Researcher: The target is DNA gyrase subunit A from Acidobacteriota, possibly a single domain of it.

Target sequence: MYWLKVYEIPDVGSAGRGKAIVNLANLSAEEKVRALLSVKDFDANVSVLMATRKGTVKKTSLEGFNNPTQRGIIAMGVPEDDELIAAELVSGQETVLIGTHDGMCIRFPHTDIRAMGRQAYGVIGIRLDEGDYVVSMIASTNENDMVLSVTERGFGKRTAVEEYRTQGRGGKGIINVKTTEKNGKVVAIMRVQEDADVLVMTANGKLIRVRSQDIRAVGRATQGVRLIHLDEDDKVTAATLVEPEAKTEDEVSPTVH

Starting minibinder, 63 residues: MEKLLYKIEGTKNGKKRTAYLYLDEEKGVYRVYYSDGKEIEIPKSPEFSAKLIAKLVYLALRR

Backbone model:
Amino acid sequence: MYWLKVYEIPDVGSAGRGKAIVNLANLSAEEKVRALLSVKDFDANVSVLMATRKGTVKKTSLEGFNNPTQRGIIAMGVPEDDELIAAELVSGQETVLIGTHDGMCIRFPHTDIRAMGRQAYGVIGIRLDEGDYVVSMIASTNENDMVLSVTERGFGKRTAVEEYRTQGRGGKGIINVKTTEKNGKVVAIMRVQEDADVLVMTANGKLIRVRSQDIRAVGRATQGVRLIHLDEDDKVTAATLVEPEAKTEDEVSPTVH
Amino acid sequence: MEKLLYKIEGTKNGKKRTAYLYLDEEKGVYRVYYSDGKEIEIPKSPEFSAKLIAKLVYLALRR
């Protein structure tokens, strides 16, 4: 059983204090769980939904994390050959979308996942072909929410959640991205608002910041459009969102363009 | 000259992977040193905070 960790080494000024990451949208799955466990008075109707690289999902009530002496080493049982890749809060009518490296996506109601104890290993959320793996999980309450997909060769697109029909948990899903040698396989999917910025980083350290509304909205089973020009030996390795409030403050600074 | 800002750890396929994010204030760049010996340099910019870069490095370590 493996327990995933993230360390921060605080380093600005002389005090050497660690800083809590306050922006949940930019947290890893483990950081989201840890941030949520620091909240007292949890609502009994709120659950943490977790997804692994191999397509396993688990849902656990936040009440299961109320004990301050909880063995925080076990938020989810994760086999040695698997790893936690996503966590989301669910409480109402959210549907869950799980996207894969090969460009598949499954969508189902989170209520298809029965809440489980902290030590449970979970259930199959999506069945994967050989060599495929989960890259992201998102939750959505609105059919008009947009799903941004980013690929290894620097392509991206936005597609409305309504394009992804709901289906039974544990299926193979449907095509989200038509992956080819031109666009490469999928790095990430994200739920985005039009005014959010997306950060894309490559293996060689190239970074870009793109406004979500500037990324073309197209249907499923498409290649997307080029977001970033890559050298032949480079590829996108990560993408994440910028919180609009933090981005707006930085962006509107009178001395910076 | 370089100041360590983050030690970033991830696990992929049961193996620990580590990266170190530094700031070189004199040259105005971030440097990332991966445990496999790979190094990258990222120009400092108002568009990208050290925290955002650390998050991206963490996500890349888990792929």

What is the site like?

Modeller: All structures and binding outcomes here are computational estimates, and none has been measured. The target's strands present Leu199, Met201, Leu207 and Thr237 through Thr240, and its loops add charged residues such as Arg53 and Glu80 through Glu83. The binder's helix lies against those strands, with its fourth strand reaching target Ala203 through Leu207.

Researcher: What do Asn13Leu, Lys55His and Ala60Gln do?

Modeller: They are predicted to boost binding, and this variant becomes the baseline. In a binder loop, Leu13 rests on target Arg53 and Asp82 and makes a backbone hydrogen bond to Glu83, where asparagine only grazed the surface. On the helix, position 55 moves from target Leu27 to Thr240. Gln60 adds hydrogen bonds to target Thr237 and the Thr202 backbone, which alanine's methyl group cannot offer. The pose shifts, and no single edit can take the credit.

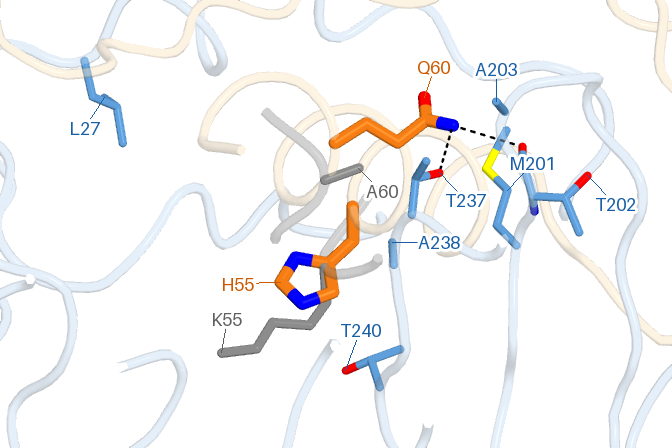
Ala60Gln and Lys55His near target Leu27, Thr202, Thr237 and Thr240, with old side chains gray, new ones orange and target residues blue. In every panel, a dashed line is a polar contact in that particular model; a bond that most other predictions lack is treated as absent in the text.

Researcher: How about Leu4Met, Leu13Lys and Arg63Leu?

Modeller: That variant comes out behind in the prediction. Lys13 loses leucine's hold on target Arg53, Asp82 and Glu83, perhaps because its charge sits poorly near the arginine. At the binder's tip, Leu63 keeps target Thr237 but gives up Val187. Position 4 has little contact either way.

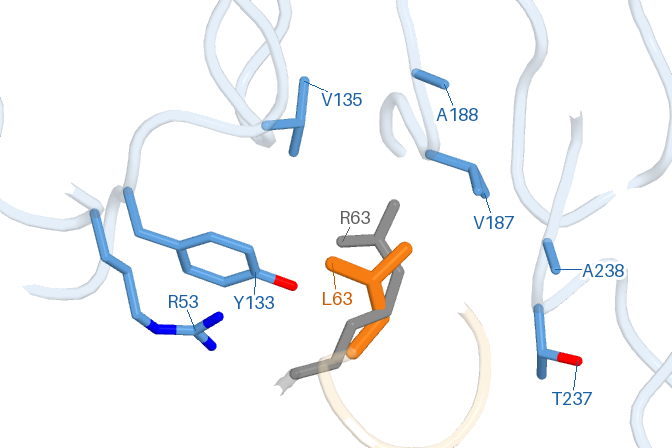
Arg63Leu beside target Val187 and Thr237.

Researcher: And Leu4Asn, Glu9Arg and Glu47Asp?

Modeller: Predicted binding is about the same, so the baseline stays. Positions 4 and 9, on the binder's first strand, have only glancing contacts to lose. In the loop before the helix, Asp47 retains the hydrogen bond to target Arg209, a backbone interaction that need not depend on side-chain length.

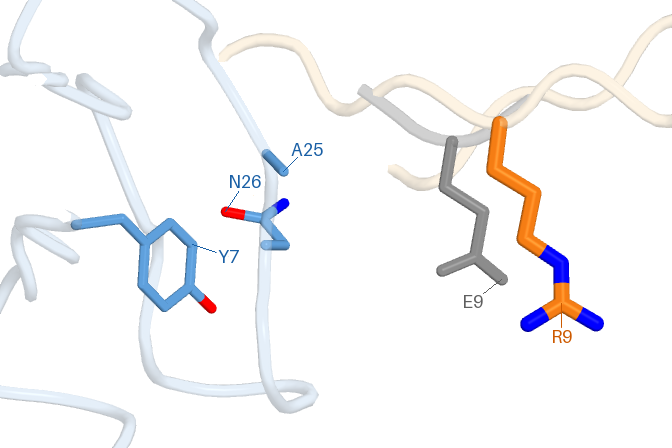
Glu9Arg near target Ala25 and Asn26.

Researcher: What happens with Leu5Arg, Leu13Val and Val57Ser?

Modeller: The variant is predicted to bind much more weakly. Val13 keeps the backbone bond to target Glu83 but no longer lies against Arg53 and Asp82. On the helix, small, polar Ser57 nearly loses valine's contact with target Met201. Position 5 was marginal already, so lost nonpolar packing is a plausible cause.

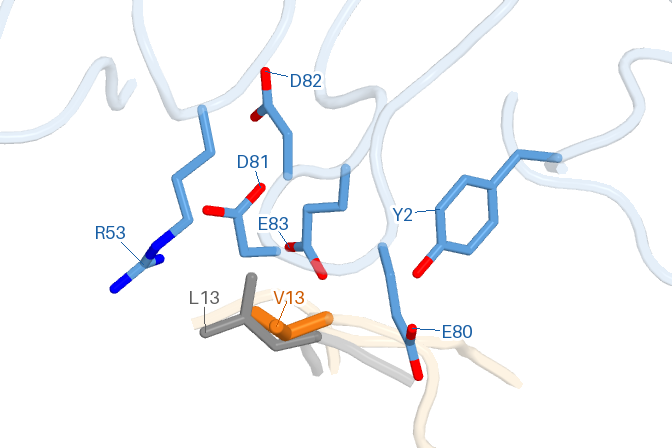
Leu13Val with target Arg53, Asp82 and Glu83.

Researcher: What about Glu9Leu, His55Leu and Leu56Val?

Modeller: The calculation strongly disfavors them. Binder Leu56 spans target Leu199, Met201 and Ala238 through Thr240, whereas the shorter valine reaches only Leu199 and Met201, probably leaving the patch underfilled. Leu55 merely brushes target Thr240, and position 9 stays peripheral. Binder Leu59 picks up Thr240, but binder Leu52 comes off Leu199.

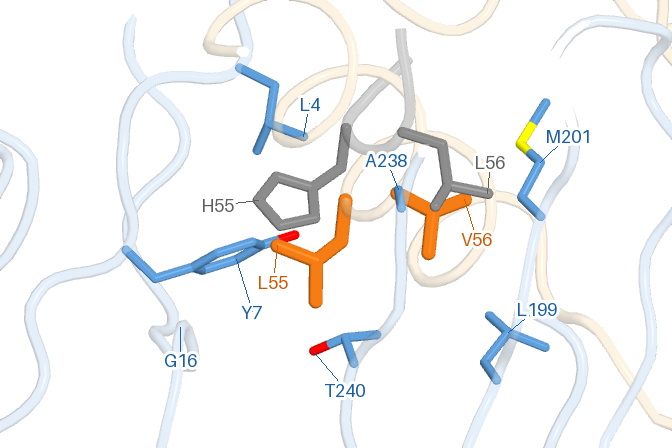
Leu56Val and His55Leu against target Leu199, Met201, Ala238 and Thr240.

Researcher: How do Lys38Met, Phe48Leu and Gln60His fare?

Modeller: They come out far behind in the prediction. Met38 touches target Gly205 but lacks the amine that bonded to the Ala203 backbone. In the binder's loop, Leu48 holds only target Leu199, where the aromatic ring also covered Leu207 through Arg209. His60 still bonds to target Thr237, though no longer to the Thr202 backbone.

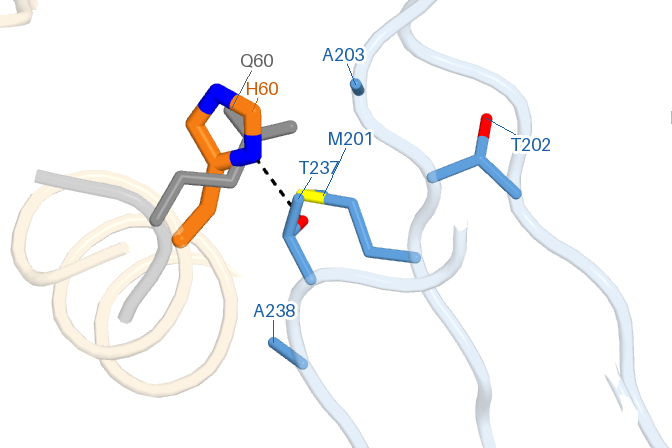
Gln60His among target Met201, Thr202, Ala203 and Thr237.

Researcher: And Ile40Glu, Tyr58Val and Arg63Val?

Modeller: These are predicted to diminish binding sharply. No reliable pose emerges, so only the old contacts offer clues. Binder Ile40 lay against target Asn204, and binder Arg63 against Val187 and Thr237, while Tyr58 had no stable partner. Adding a charge at 40 or shortening 63 may disrupt that packing.

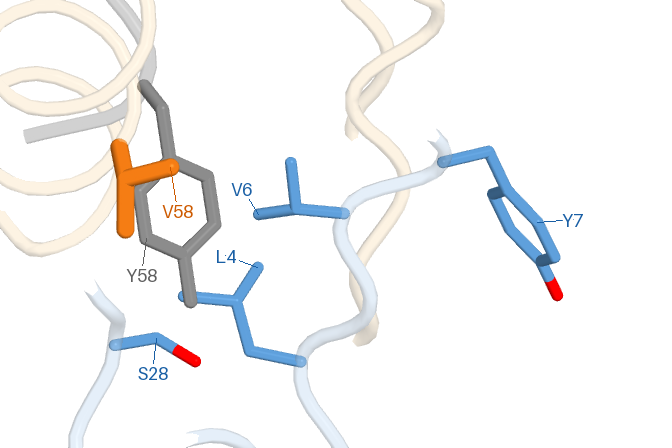
Tyr58Val near target Tyr7 and Ser28.

Researcher: What comes of Leu13Arg, Phe48Val and Arg63Leu?

Modeller: Weaker binding is predicted. Arg13 brings a positive charge close to target Arg53, which likely repels it. Val48 retains only target Leu199 from the ring's broad footprint, and Leu63 lets go of target Val187. Binder Val57 also leaves target Met201 as the pose moves.

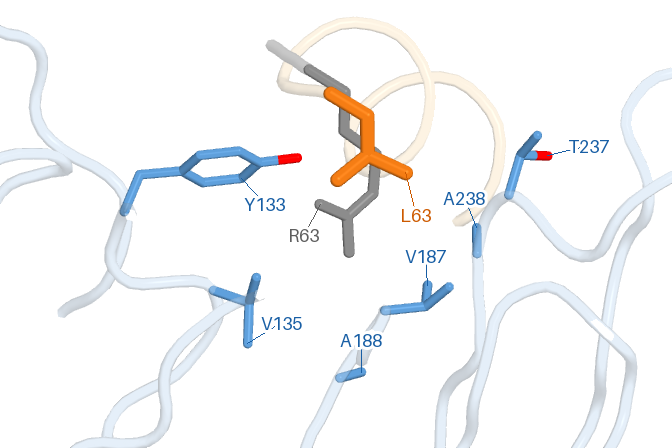
Arg63Leu with target Val187, Thr237 and Ala238.

Researcher: What of Ile8Gln, Glu9Ser and Leu23Phe?

Modeller: The calculation disfavors them. None of these strand positions grips the target before or after, so their contacts do not explain it. The effect may be indirect, since the binder shifts and its Arg63 loses target Thr237.

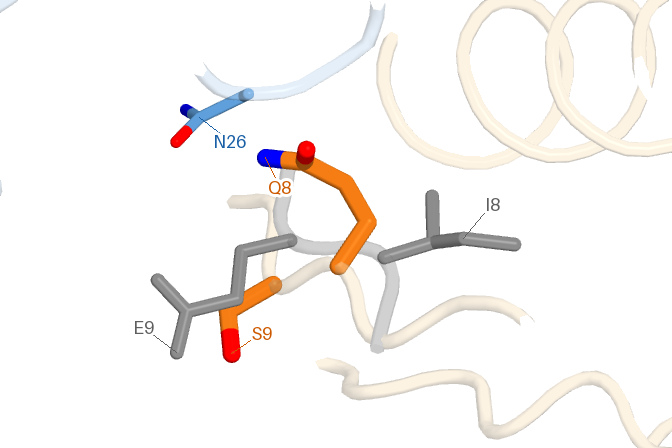
Glu9Ser and Ile8Gln near target Asn26, with the old binder laid onto the new pose.

Researcher: How about Glu9Asp, Leu13Gln and Glu47Arg?

Modeller: This variant is predicted to bind more weakly. Gln13 preserves the backbone bond to target Glu83 without leucine's packing. Arg47 likewise keeps its backbone bond to target Arg209, but now puts like charges together. Position 9 remains at the fringe, and binder Ile53 loses target Leu207.

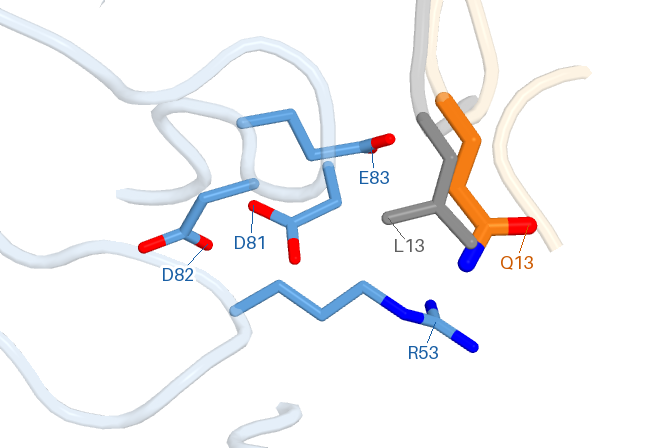
Leu13Gln beside target Arg53 and Asp81 through Glu83.

Researcher: And Thr11Glu, Leu13Asp and Glu47Thr?

Modeller: They fall far behind in the prediction. Asp13 loses both the packing and the backbone bond to target Glu83. It and Glu11, on the binder's first strand, place acids by an already acidic target loop, which suggests repulsion. Thr47 maintains the bond to target Arg209.

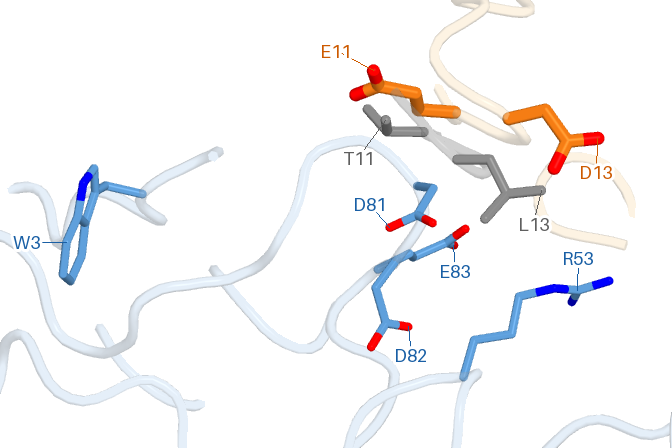
Leu13Asp and Thr11Glu near target Arg53 and Asp81 through Glu83.

Researcher: What do Thr11Tyr, Phe48Tyr and Tyr58Lys do?

Modeller: The variant is predicted to bind more tightly and becomes the baseline. On the helix, Lys58 reaches target Ser28, where tyrosine had no lasting contact. Tyr48 keeps a ring on target Leu199 and Leu207, while Tyr11, like threonine, only skims Glu83. Binder His55 gains a hydrogen bond to target Thr240, though binder Ile53 leaves Leu207. The new helix contacts may account for the gain, but the edits cannot be separated.

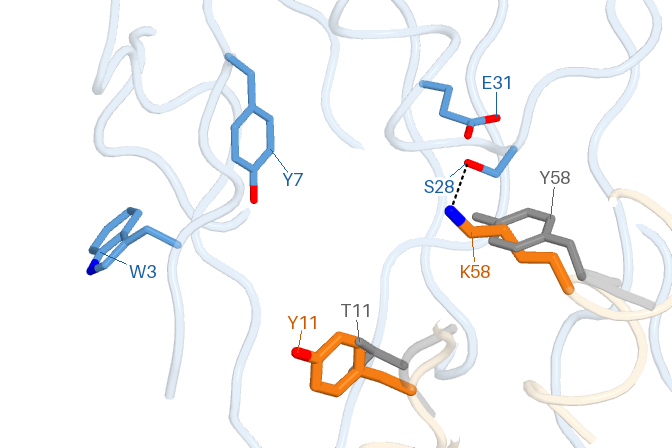
Tyr58Lys and Thr11Tyr with target Trp3, Tyr7, Ser28 and Glu31.

Researcher: What about Ile40Thr, Leu56Asp and Arg62Glu?

Modeller: They are heavily disfavored by the calculation, which yields no trustworthy pose. Asp56 would put a charge where leucine covered target Leu199 and Met201, and burying a charge is costly. Glu62 could not donate arginine's hydrogen bond to the target's Leu84 backbone, and Thr40 would offer less nonpolar surface to target Asn204 and Gly205.

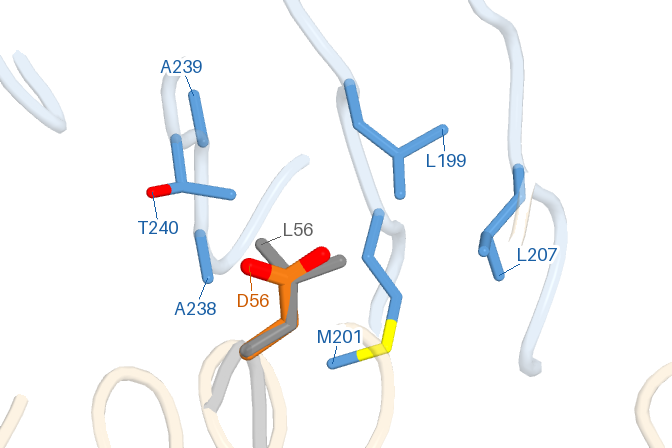
Leu56Asp near target Leu199, Met201 and Ala238 through Thr240, with the variant laid onto the earlier design's pose.

Researcher: How do Leu13Met, Lys58Arg and Gln60Asn fare?

Modeller: Together they are predicted to diminish binding. Met13 adds contact with target Asp81, and Arg58 trades target Ser28 for a salt bridge with Glu31. However, Asn60, a carbon shorter than glutamine, loses target Met201 and the hydrogen bond to Thr237, which may outweigh those gains.

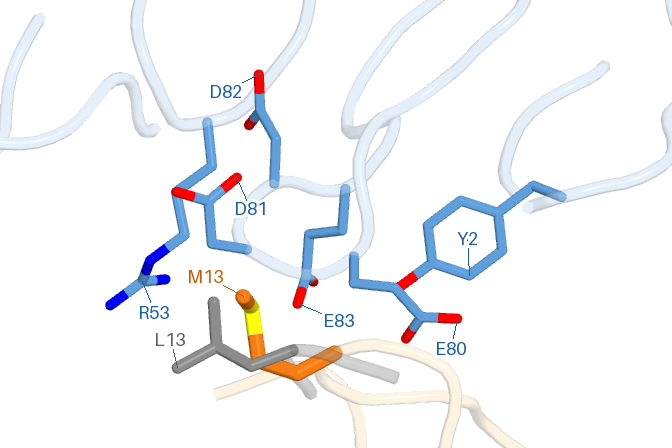
Leu13Met beside target Arg53 and Glu80 through Glu83.

Researcher: And Gly10Ala, Leu52Glu and Leu61Met?

Modeller: This variant comes out ahead in the prediction and is the new baseline. On the helix, Glu52 still leans on target Leu199 but gives up Val242. Positions 10 and 61 have no stable target contact before or after. Binder Ile53 and Leu56 both gain target Leu207, so the helix may seat better, although the edited residues' own contacts do not explain the gain.

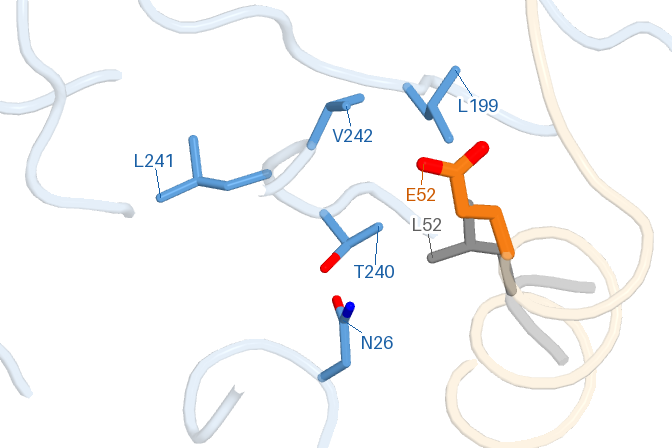
Leu52Glu near target Leu199 and Val242.

Researcher: What happens with Glu47Tyr, His55Gln and Val57Leu?

Modeller: The prediction is roughly level, and the baseline is kept. Tyr47 preserves the contacts with target Arg209, and Leu57 covers target Met201 as valine did. Gln55 gives up most of histidine's contact with target Asn26, Leu27 and Thr240, and the contacts do not show why no net cost follows.

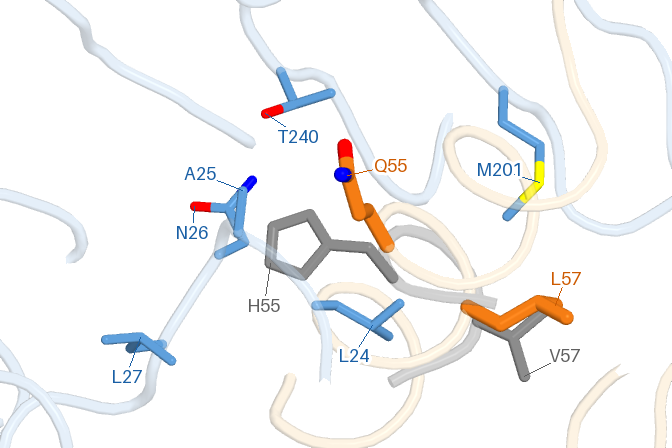
His55Gln and Val57Leu with target Asn26, Leu27, Met201 and Thr240.

Researcher: What of Leu13Glu, Leu56Phe and Arg62Tyr?

Modeller: Much weaker binding is predicted, with no dependable pose. Phe56 may be too bulky for leucine's place among target Leu199, Met201 and Leu207. Tyr62 cannot replace arginine's salt bridges to target Glu30 and Glu83, and Glu13 would bring an acid up to target Asp81 and Asp82.

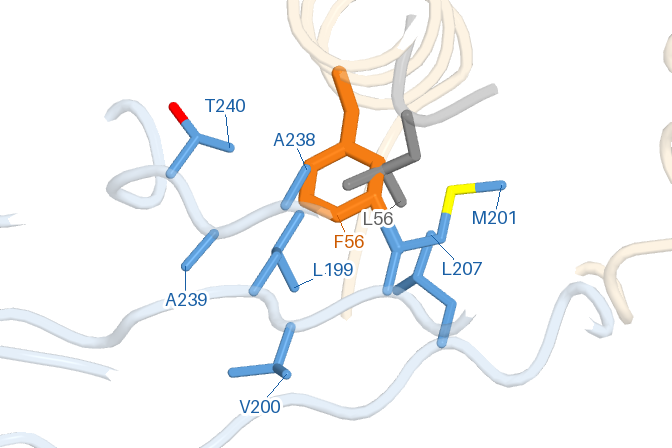
Leu56Phe among target Leu199, Met201, Leu207 and Ala238 through Thr240.

Researcher: How about Tyr11Ile, Ile40Arg and His55Ser?

Modeller: The calculation puts them far behind. Arg40 bonds to the target's Ala203 backbone, but binder Lys38 loses its own bond there, and isoleucine's contact with target Gly205 disappears. Ser55 appears too short to reach target Asn26, Leu27 or Thr240, while position 11 stays marginal.

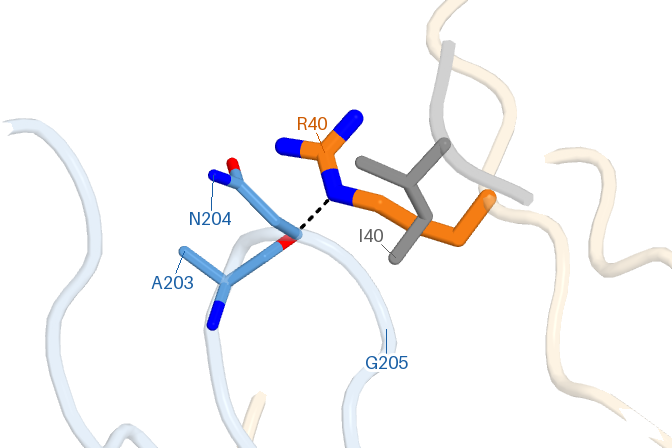
Ile40Arg beside target Ala203, Asn204 and Gly205.

Researcher: Which design is best overall?

Modeller: It carries Gly10Ala, Thr11Tyr, Asn13Leu, Phe48Tyr, Leu52Glu, Lys55His, Tyr58Lys, Ala60Gln and Leu61Met. It is predicted to bind far more tightly than the start, with a confidently modelled interface.

Final sequence: MEKLLYKIEAYKLGKKRTAYLYLDEEKGVYRVYYSDGKEIEIPKSPEYSAKEIAHLVKLQMRR

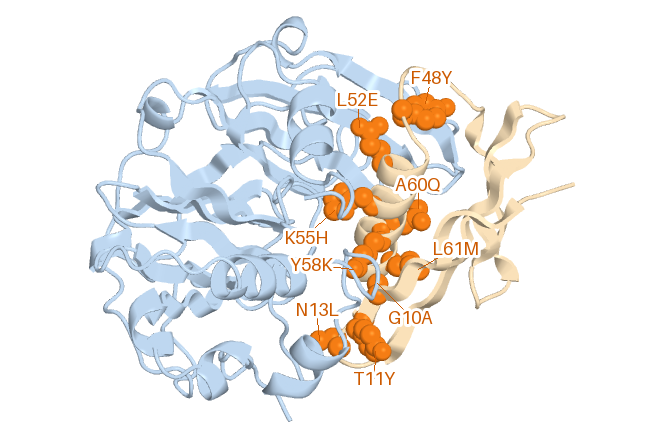
The whole final complex, with the target pale blue, the binder pale orange and side chains that differ from the start as orange spheres.

Researcher: So what does this target want from a binder?

Modeller: The edits come in groups, so each position's preference is an inference. The predictions favor nonpolar cover over target Leu199, Met201 and Leu207, supplied by leucine at binder position 56, an aromatic ring at 48, isoleucine at 53 and valine or leucine at 57.

Around that center, they favor binder Gln60 reaching target Thr237, Leu13 against the target's acidic loop, and Lys38 and Ile40 along target Ala203 through Gly205. The binder's positive Lys58, Arg62 and Arg63 pair with target glutamates. Binder position 47 is more permissive, probably because it bonds through backbone.

The predictions disfavor variants with a shorter, bulkier or charged residue at binder position 56, no ring at 48, serine at 57, a charge at 13 or 40, arginine at 47 beside target Arg209, or either of the binder's terminal arginines replaced.